# Redesigning a nanobody against a phage head-tail connector protein

The target is a phage head-tail connector protein from Eubacteriales. The site considered here combines helices and loops, with aliphatic, aromatic and charged side chains.

Target sequence: MDNLERLKLRTNEPDEAILEDCLESAKAAIMARRYPFQEWPEELESRYLDLQFRVALAIYNKQGGEFETAHTENGVSRSYGSEGIPQELLLEITPMGKVTN

Starting nanobody (VHH): QVQLQESGGGLVQAGGSLRLSCAASGTSISLSISGWYRQAPGKEREFVATIYIGGLTDYADSVKGRFTISRDNAKNTVYLQMNSLKPEDTAVYYCAVADVERRGVAYWGQGTQVTVSS

Predicted complex (target, then binder):
Amino acid sequence: MDNLERLKLRTNEPDEAILEDCLESAKAAIMARRYPFQEWPEELESRYLDLQFRVALAIYNKQGGEFETAHTENGVSRSYGSEGIPQELLLEITPMGKVTN
Amino acid sequence: QVQLQESGGGLVQAGGSLRLSCAASGTSISLSISGWYRQAPGKEREFVATIYIGGLTDYADSVKGRFTISRDNAKNTVYLQMNSLKPEDTAVYYCAVADVERRGVAYWGQGTQVTVSS
Repeated sequence: MDNLERLKLRTNEPDEAILEDCLESAKAAIMARRYPFQEWPEELESRYLDLQFRVALAIYNKQGGEFETAHTENGVSRSYGSEGIPQELLLEITPMGKVTN
Repeated sequence: QVQLQESGGGLVQAGGSLRLSCAASGTSISLSISGWYRQAPGKEREFVATIYIGGLTDYADSVKGRFTISRDNAKNTVYLQMNSLKPEDTAVYYCAVADVERRGVAYWGQGTQVTVSS
């Protein structure tokens, strides 16, 4: 079962675009911690796919109290801000050890 | 155009402290991921610390408990407080700011030298 289908079952959200946005935000949050100040690969490592679902669900639940019309302007800050993402989820990510120029 | 200016480096004895500053222009630190890297002669540049947009932080194991990254959004400046300095901390320290739309590609400062004598 892919992460979009997992989110549809857990949230009852009828708008798939909202769920896809949460998944992209979760992907960005994971990539930023996994590859600090490095060019990201195109795809998440398979070991982080379940984490992506759990982070996306946390992001979605945080958004439940906000108006969606301001969502796009703040999307980047929410994705990287870690607000509403439990710290224990972020600790599952092992940052890459060094940066190449 | 993004510009990052580091300052606060210098010569200090082991056990001492320094505070590095990175003043940014052309980007907002409050909307960016910021961090510090260092490079000793003959070595590859290595991670020191990151501060995320929401204020969470990460540190290299070698500096945890001794270094603290922080920022002042009103001054658009990120800081690295370095305590209990060791000769192994000797390096050029670089500020980095990540552009999310470029998939984490960083803008880098010119670097500031930190030298810790025994």

All structures and outcomes below come from computational prediction, and none is a measurement of binding. Residues are numbered sequentially along each chain, not by an antibody scheme. Every substitution lies in one of the binder's recognition loops, CDR1, CDR2 or CDR3, and each variant is built on and compared with the best design so far, called the reference. The first reference is the starting nanobody, which cannot be placed reliably on the target.

## L31F/D58G

Binder Leu31 in CDR1 becomes an aromatic phenylalanine, and Asp58 in CDR2 loses its acidic side chain. Neither original residue has an assignable contact. Predicted affinity is essentially unchanged, and the reference stays. With the placement still uncertain, the result says little about either position in a formed interface.

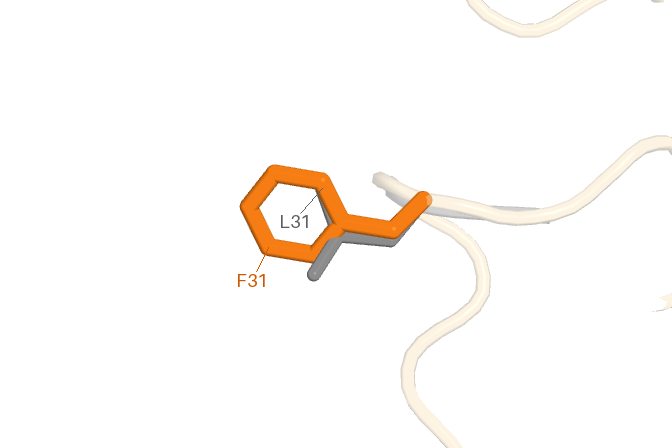
L31F, with the old binder overlaid on the new pose, shows the old side chain in gray and the new in orange; target residues, blue elsewhere, are too distant to appear. The close-ups each come from a single predicted structure, whose polar contacts are dashed; the discussion ignores those that don't recur across predictions.

## A98S/G104D

In CDR3, Ala98 gains a hydroxyl and Gly104 gains an acidic side chain, at positions with no known target partners. The variant comes out behind in the prediction. The loop is more polar, but no dependable complex emerges to show whether that is the cause.

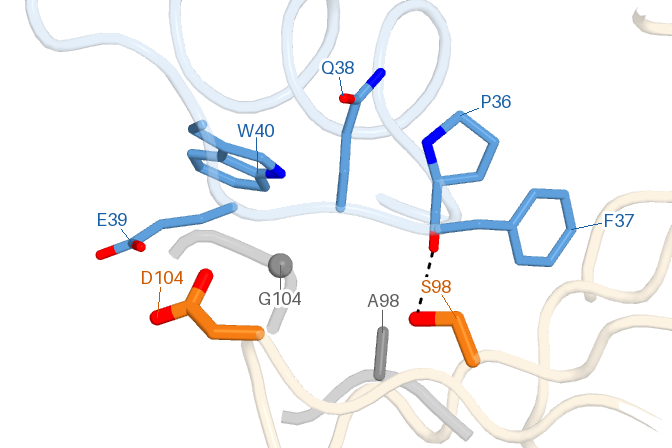
A98S/G104D is shown beside target residues Pro36 through Trp40.

## G54S/D58Q

In CDR2, serine replaces flexible Gly54 and neutral glutamine replaces Asp58, both without defined contacts. Predicted binding is about the same, and the placement remains unresolved. Removing the charge at position 58 has now twice accompanied little change in a poorly docked binder.

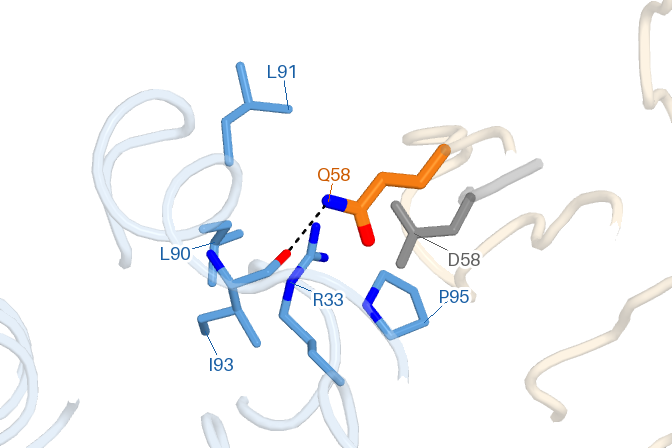
D58Q is shown with target Arg33, Leu90, Leu91, Ile93 and Pro95.

## V97A/A106L

This pair redistributes nonpolar bulk in CDR3, shrinking Val97 and enlarging Ala106, neither of which has an established partner. Predicted affinity decreases. The variant also lacks a reliable orientation, so contacts cannot explain the loss.

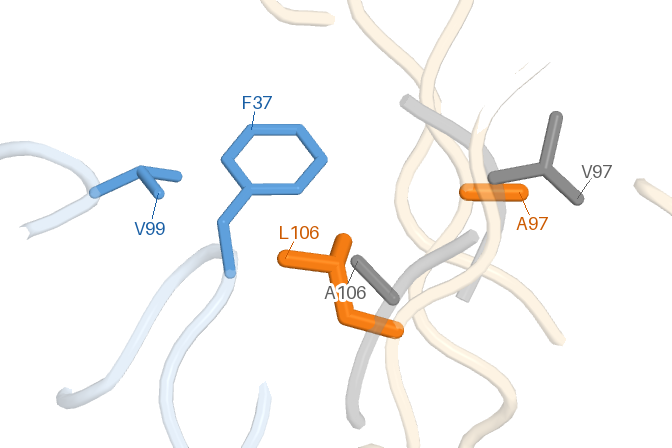
V97A/A106L is shown with target Phe37 and Val99.

## I53L/G104S

Ile53 in CDR2 becomes its differently branched isomer leucine, while Gly104 in CDR3 becomes serine. Their original contacts are undetermined. Predicted binding is weaker, and the docking stays ambiguous. Serine could restrict a backbone shape open to glycine, but its effect cannot be separated from that of leucine.

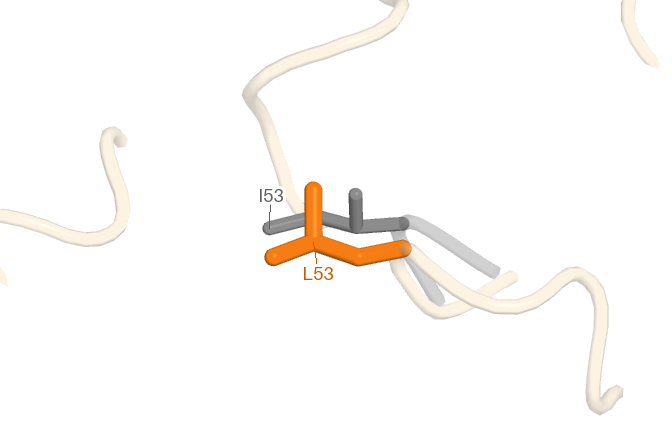
I53L is shown with the old binder overlaid on the new pose and no target residue near enough to draw.

## I33M/G104E

Flexible methionine replaces branched Ile33 in CDR1, and glutamate replaces Gly104 in CDR3, again with no prior contacts to compare. This variant comes out behind in the prediction and offers no trustworthy interface to interpret. The starting nanobody remains the reference.

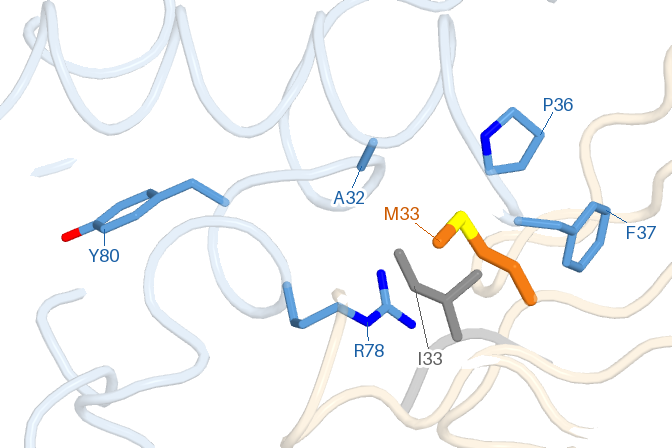
I33M is shown among target Ala32, Pro36, Phe37, Arg78 and Tyr80.

## I53P/A96V

Ile53 in CDR2 becomes proline, whose ring constrains the backbone, and Ala96 at the base of CDR3 becomes the larger valine. Neither has a defined partner beforehand. Predicted affinity increases, and the binder now takes a definite position on the target.

Val96 lies against target Phe37, while Pro53 only grazes target Tyr80. Valine plausibly covers more of the aromatic ring, and proline may hold CDR2 in a suitable shape, although either could account for the gain. Both substitutions are carried forward.

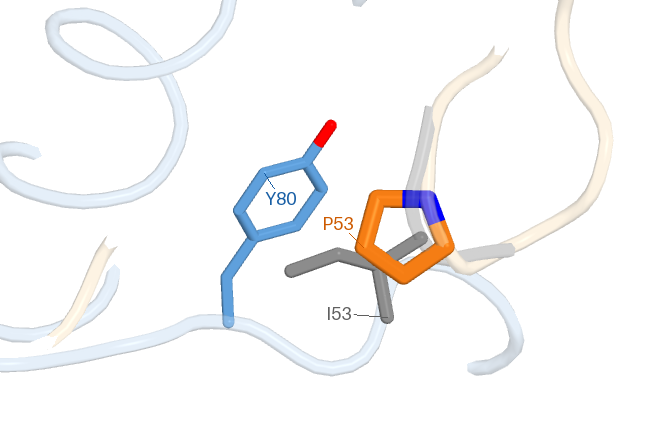
I53P is shown near target Tyr80, with the old binder overlaid on the new pose.

## S30R/I33V

In CDR1, Ser30, which makes no persistent target contact, becomes arginine. Ile33, which rests against target Ala32 and Phe37, is shortened to valine. The pair comes out ahead in the prediction and becomes the reference.

Arg30 forms a salt bridge with target Glu83. Val33 keeps the Phe37 contact but not the one with Ala32, and binder Arg103 loses a backbone hydrogen bond to target Trp40. The new charge pair is the likeliest benefit, though it is not tested alone.

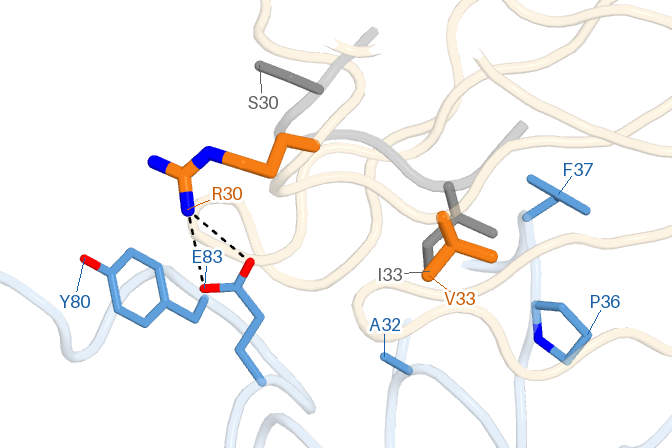
S30R/I33V is shown with target Ala32, Pro36, Phe37, Tyr80 and Glu83.

## S34V/R103T

Ser34 in CDR1, in marginal contact with target Phe37, becomes valine. Threonine replaces Arg103 in CDR3, which lies against target Trp40 and hydrogen-bonds to the backbone of Pro41. Predicted binding is weaker.

Val34 still only brushes Phe37, and Thr103 makes just glancing contact with target Gln38 and Trp40. Threonine probably lacks the reach that lets arginine both cover an aromatic ring and donate a hydrogen bond.

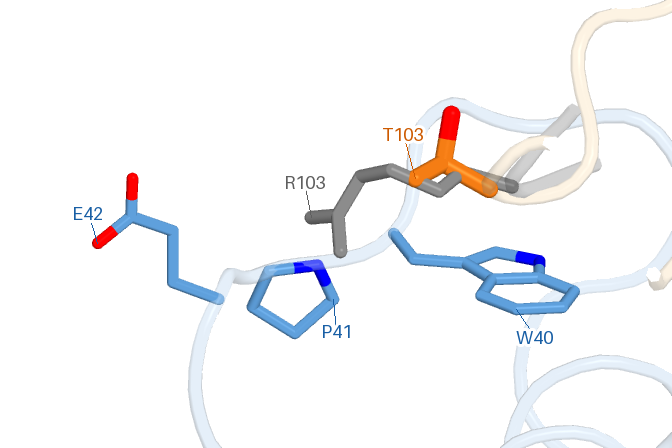
R103T is shown beside target Trp40, Pro41 and Glu42.

## V100L/G104M

Two CDR3 residues grow. Val100, which contacts target Trp40, becomes leucine, and Gly104, which skims target Phe37, Gln38 and Trp40, becomes methionine. The result is a decrease in predicted affinity.

Leu100 meets target Ala32 and Tyr80 instead of Trp40, and Met104 finds no lasting partner. The extra hydrophobic bulk appears to rearrange the loop's contacts without improving its fit.

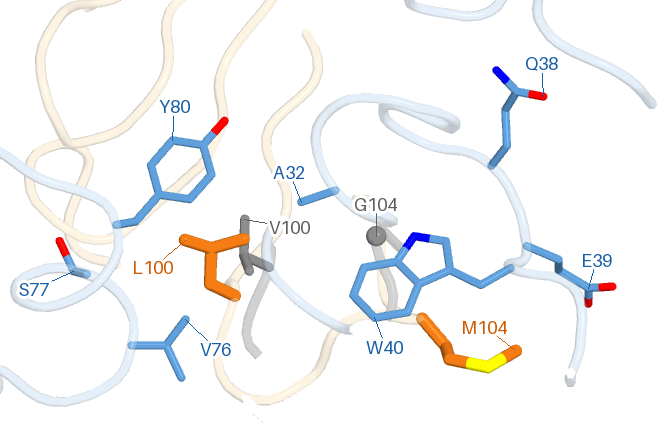
V100L/G104M is shown with target residues including Ala32, Gln38, Trp40 and Tyr80.

## L56K/G104Y

Leu56 in CDR2, nestled among target Arg33, Gln87, Leu90 and Leu91, becomes lysine. Gly104 in CDR3, lightly touching the target's Phe37 loop, becomes tyrosine. Predicted binding is much weaker, and the binder can no longer be placed reliably.

Lysine would bring a positive charge beside an arginine and two leucines, a poor chemical match. Tyrosine may also crowd CDR3, so the loss cannot be assigned to lysine alone.

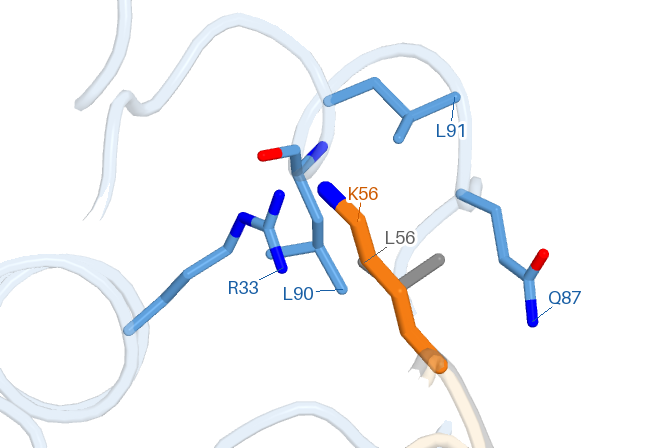
L56K is shown among target Arg33, Gln87, Leu90 and Leu91, with the variant overlaid on the earlier pose.

## Y52R/Y59D

Two CDR2 tyrosines give way to charged residues: Tyr52, which leans on target Arg33, becomes arginine, and Tyr59, which just reaches target Lys98, becomes aspartate. The variant comes out far behind in the prediction and loses its defined orientation.

An aromatic ring can lie favorably along an arginine, whereas a second arginine may be repelled. That is a plausible cause, although Asp59 may contribute.

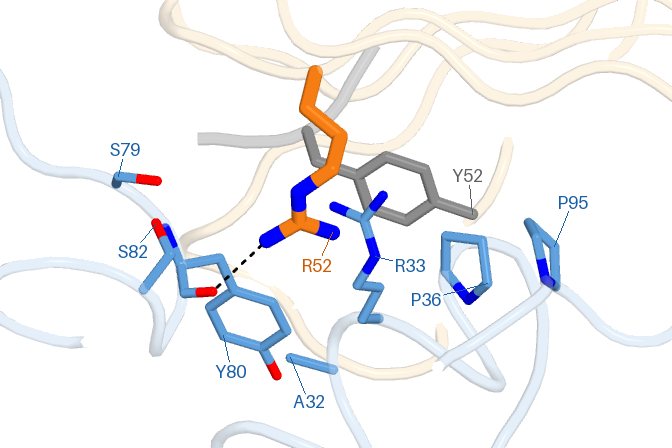
Y52R is shown with target residues including Ala32, Arg33, Pro36 and Tyr80.

## T50Y/L56M

In CDR2, tyrosine replaces Thr50, a neighbor of target Phe37, and methionine replaces Leu56 against target Arg33, Gln87, Leu90 and Leu91. Predicted affinity decreases.

Met56 retains those partners, and Tyr50 contacts target Pro36 as well as Phe37, but the binder shifts. Its Arg103 gains a salt bridge to target Glu39 and a backbone hydrogen bond to Trp40, while its Gly54 loses a hydrogen bond to target Gln87. The larger tyrosine may displace CDR2 at a cost that the new contacts do not repay.

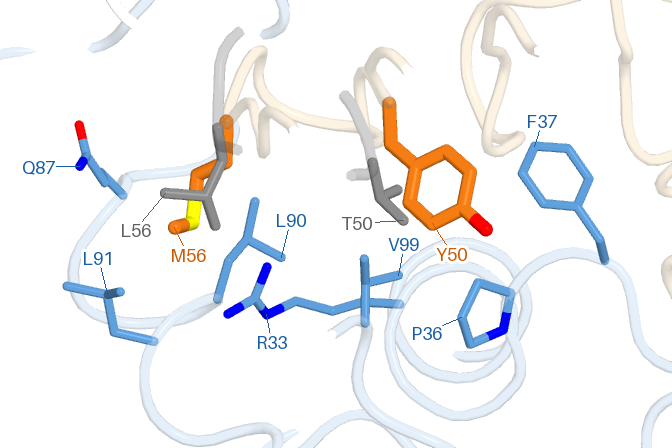
T50Y/L56M is shown with target residues including Arg33, Pro36, Phe37, Gln87 and Leu90.

## Y52W/V96I

Tyr52 in CDR2, against target Arg33, grows to tryptophan, and Val96 in CDR3, against target Phe37, grows to isoleucine. Predicted binding is stronger, making this variant the reference.

Trp52 spans target Ala32, Arg33, Pro36 and Pro95, while Ile96 stays on Phe37. The binder moves, bringing its Leu31 against target Glu83 and its Pro53 against target Ala29 and Ala32, but drawing its Tyr37, Thr50 and Ala98 off Phe37. Both substitutions add surface while preserving chemical character, and either may supply the benefit.

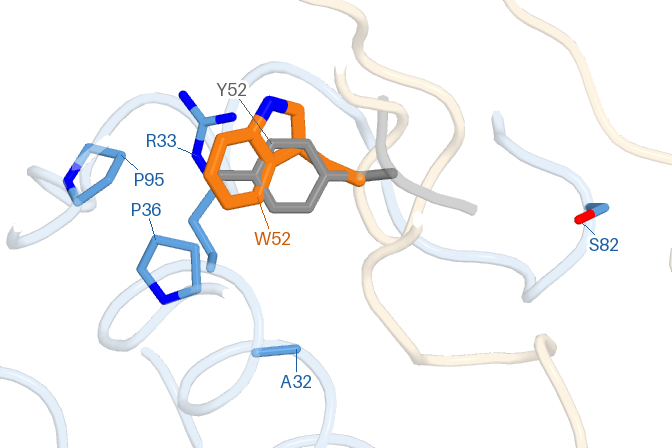
Y52W is shown with target Ala32, Arg33, Pro36, Ser82 and Pro95.

## W52Y/E101P

Trp52 in CDR2, covering target Ala32, Arg33, Pro36 and Pro95, returns to tyrosine. Glu101 in CDR3, which has no stable partner, becomes proline. Predicted affinity increases greatly, and both substitutions are carried forward.

Tyr52 keeps Ala32 and Arg33, and Pro101 settles against target Tyr80. As the binder shifts again, its Leu31 moves from target Glu83 to Tyr80, its Arg30 pairs with Glu83 once more, and its framework Tyr37 regains target Phe37. Binder Pro53 leaves target Ala29 and Ala32.

Proline suits an aromatic face and may also stiffen CDR3. Since Tyr52 merely restores an earlier residue, Pro101 is the likelier source of the gain, though no variant isolates it.

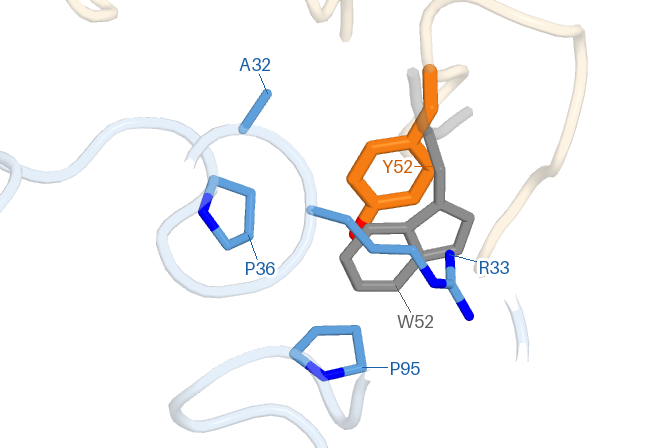
W52Y is shown with target Ala32, Arg33, Pro36 and Pro95.

## V33P/A98G

Val33 in CDR1, now contacting target Ala32 and Phe37, becomes proline. Ala98 in CDR3, also against Phe37, becomes glycine. The variant comes out behind in the prediction.

Pro33 contacts target Ala32 and Pro36, while Gly98 scarcely reaches Pro36 and Phe37. CDR3 gains backbone hydrogen bonds to target Gln38 and Trp40 and a contact with Glu39, but CDR2 loses its hold on target Ala32 and Gly81. Poorer coverage of Phe37 and a loosened CDR2 probably outweigh the additions.

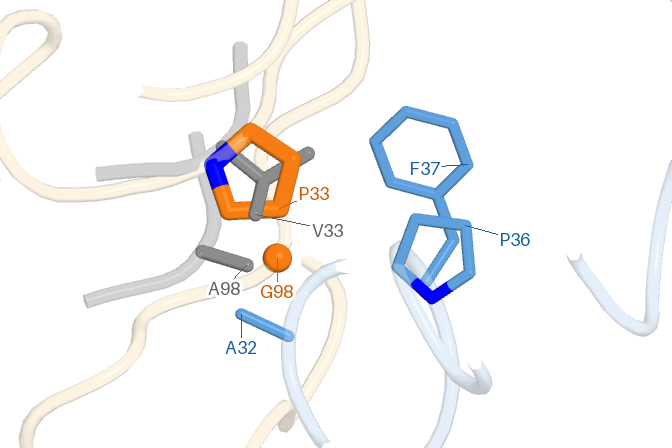
V33P/A98G is shown with target Ala32, Pro36 and Phe37.

## S30R/I33V/I53P/A96I/E101P

The best design overall is the W52Y/E101P variant, which differs from the start by these five substitutions. Its predicted binding is far stronger than that of the starting nanobody, and its interface is modelled with confidence.

Final sequence: QVQLQESGGGLVQAGGSLRLSCAASGTSIRLSVSGWYRQAPGKEREFVATIYPGGLTDYADSVKGRFTISRDNAKNTVYLQMNSLKPEDTAVYYCIVADVPRRGVAYWGQGTQVTVSS

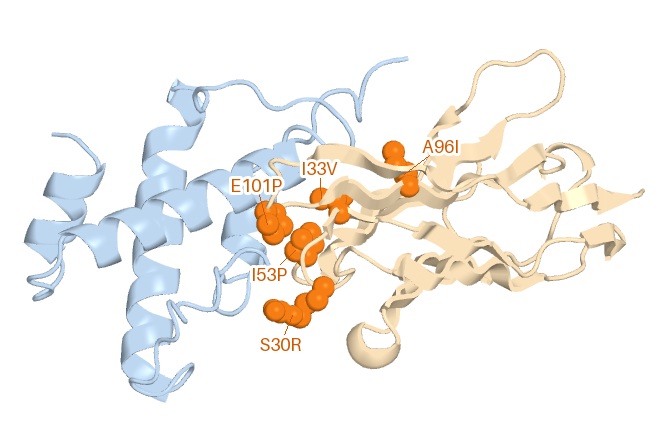
The final complex shows the target in pale blue and the binder in pale orange, with side chains that differ from the start as orange spheres.

The predictions favor a binder that fits closely around the target's aromatic loop residues. Target Phe37 is surrounded by binder Val33, Tyr37, Thr50, Ile96 and Ala98, mostly compact side chains, with a branched aliphatic residue favored at position 96. Target Tyr80 takes nonpolar Leu31, Val100 and Pro101, while target Trp40 takes Val100 and the long side chain of Arg103.

On the target's helices, the favored partners are an aromatic residue at binder position 52 and leucine at 56. Binder Gly54 adds backbone hydrogen bonds to target Gly81 and Gln87, with Pro53 alongside. Complementary charges complete the interface: binder Arg30 with target Glu83, and binder Asp58 with target Arg33.

The predictions disfavor variants with positive charge at binder position 52 or 56, a bulky ring at 50, a short side chain at 103, or a replacement for Ala98 or Gly104. Each of these changes appears only alongside another substitution, so the cautions are inferences. In these models, extra contacts are not enough on their own, and a favorable design keeps Phe37 covered and CDR2 seated against the helices.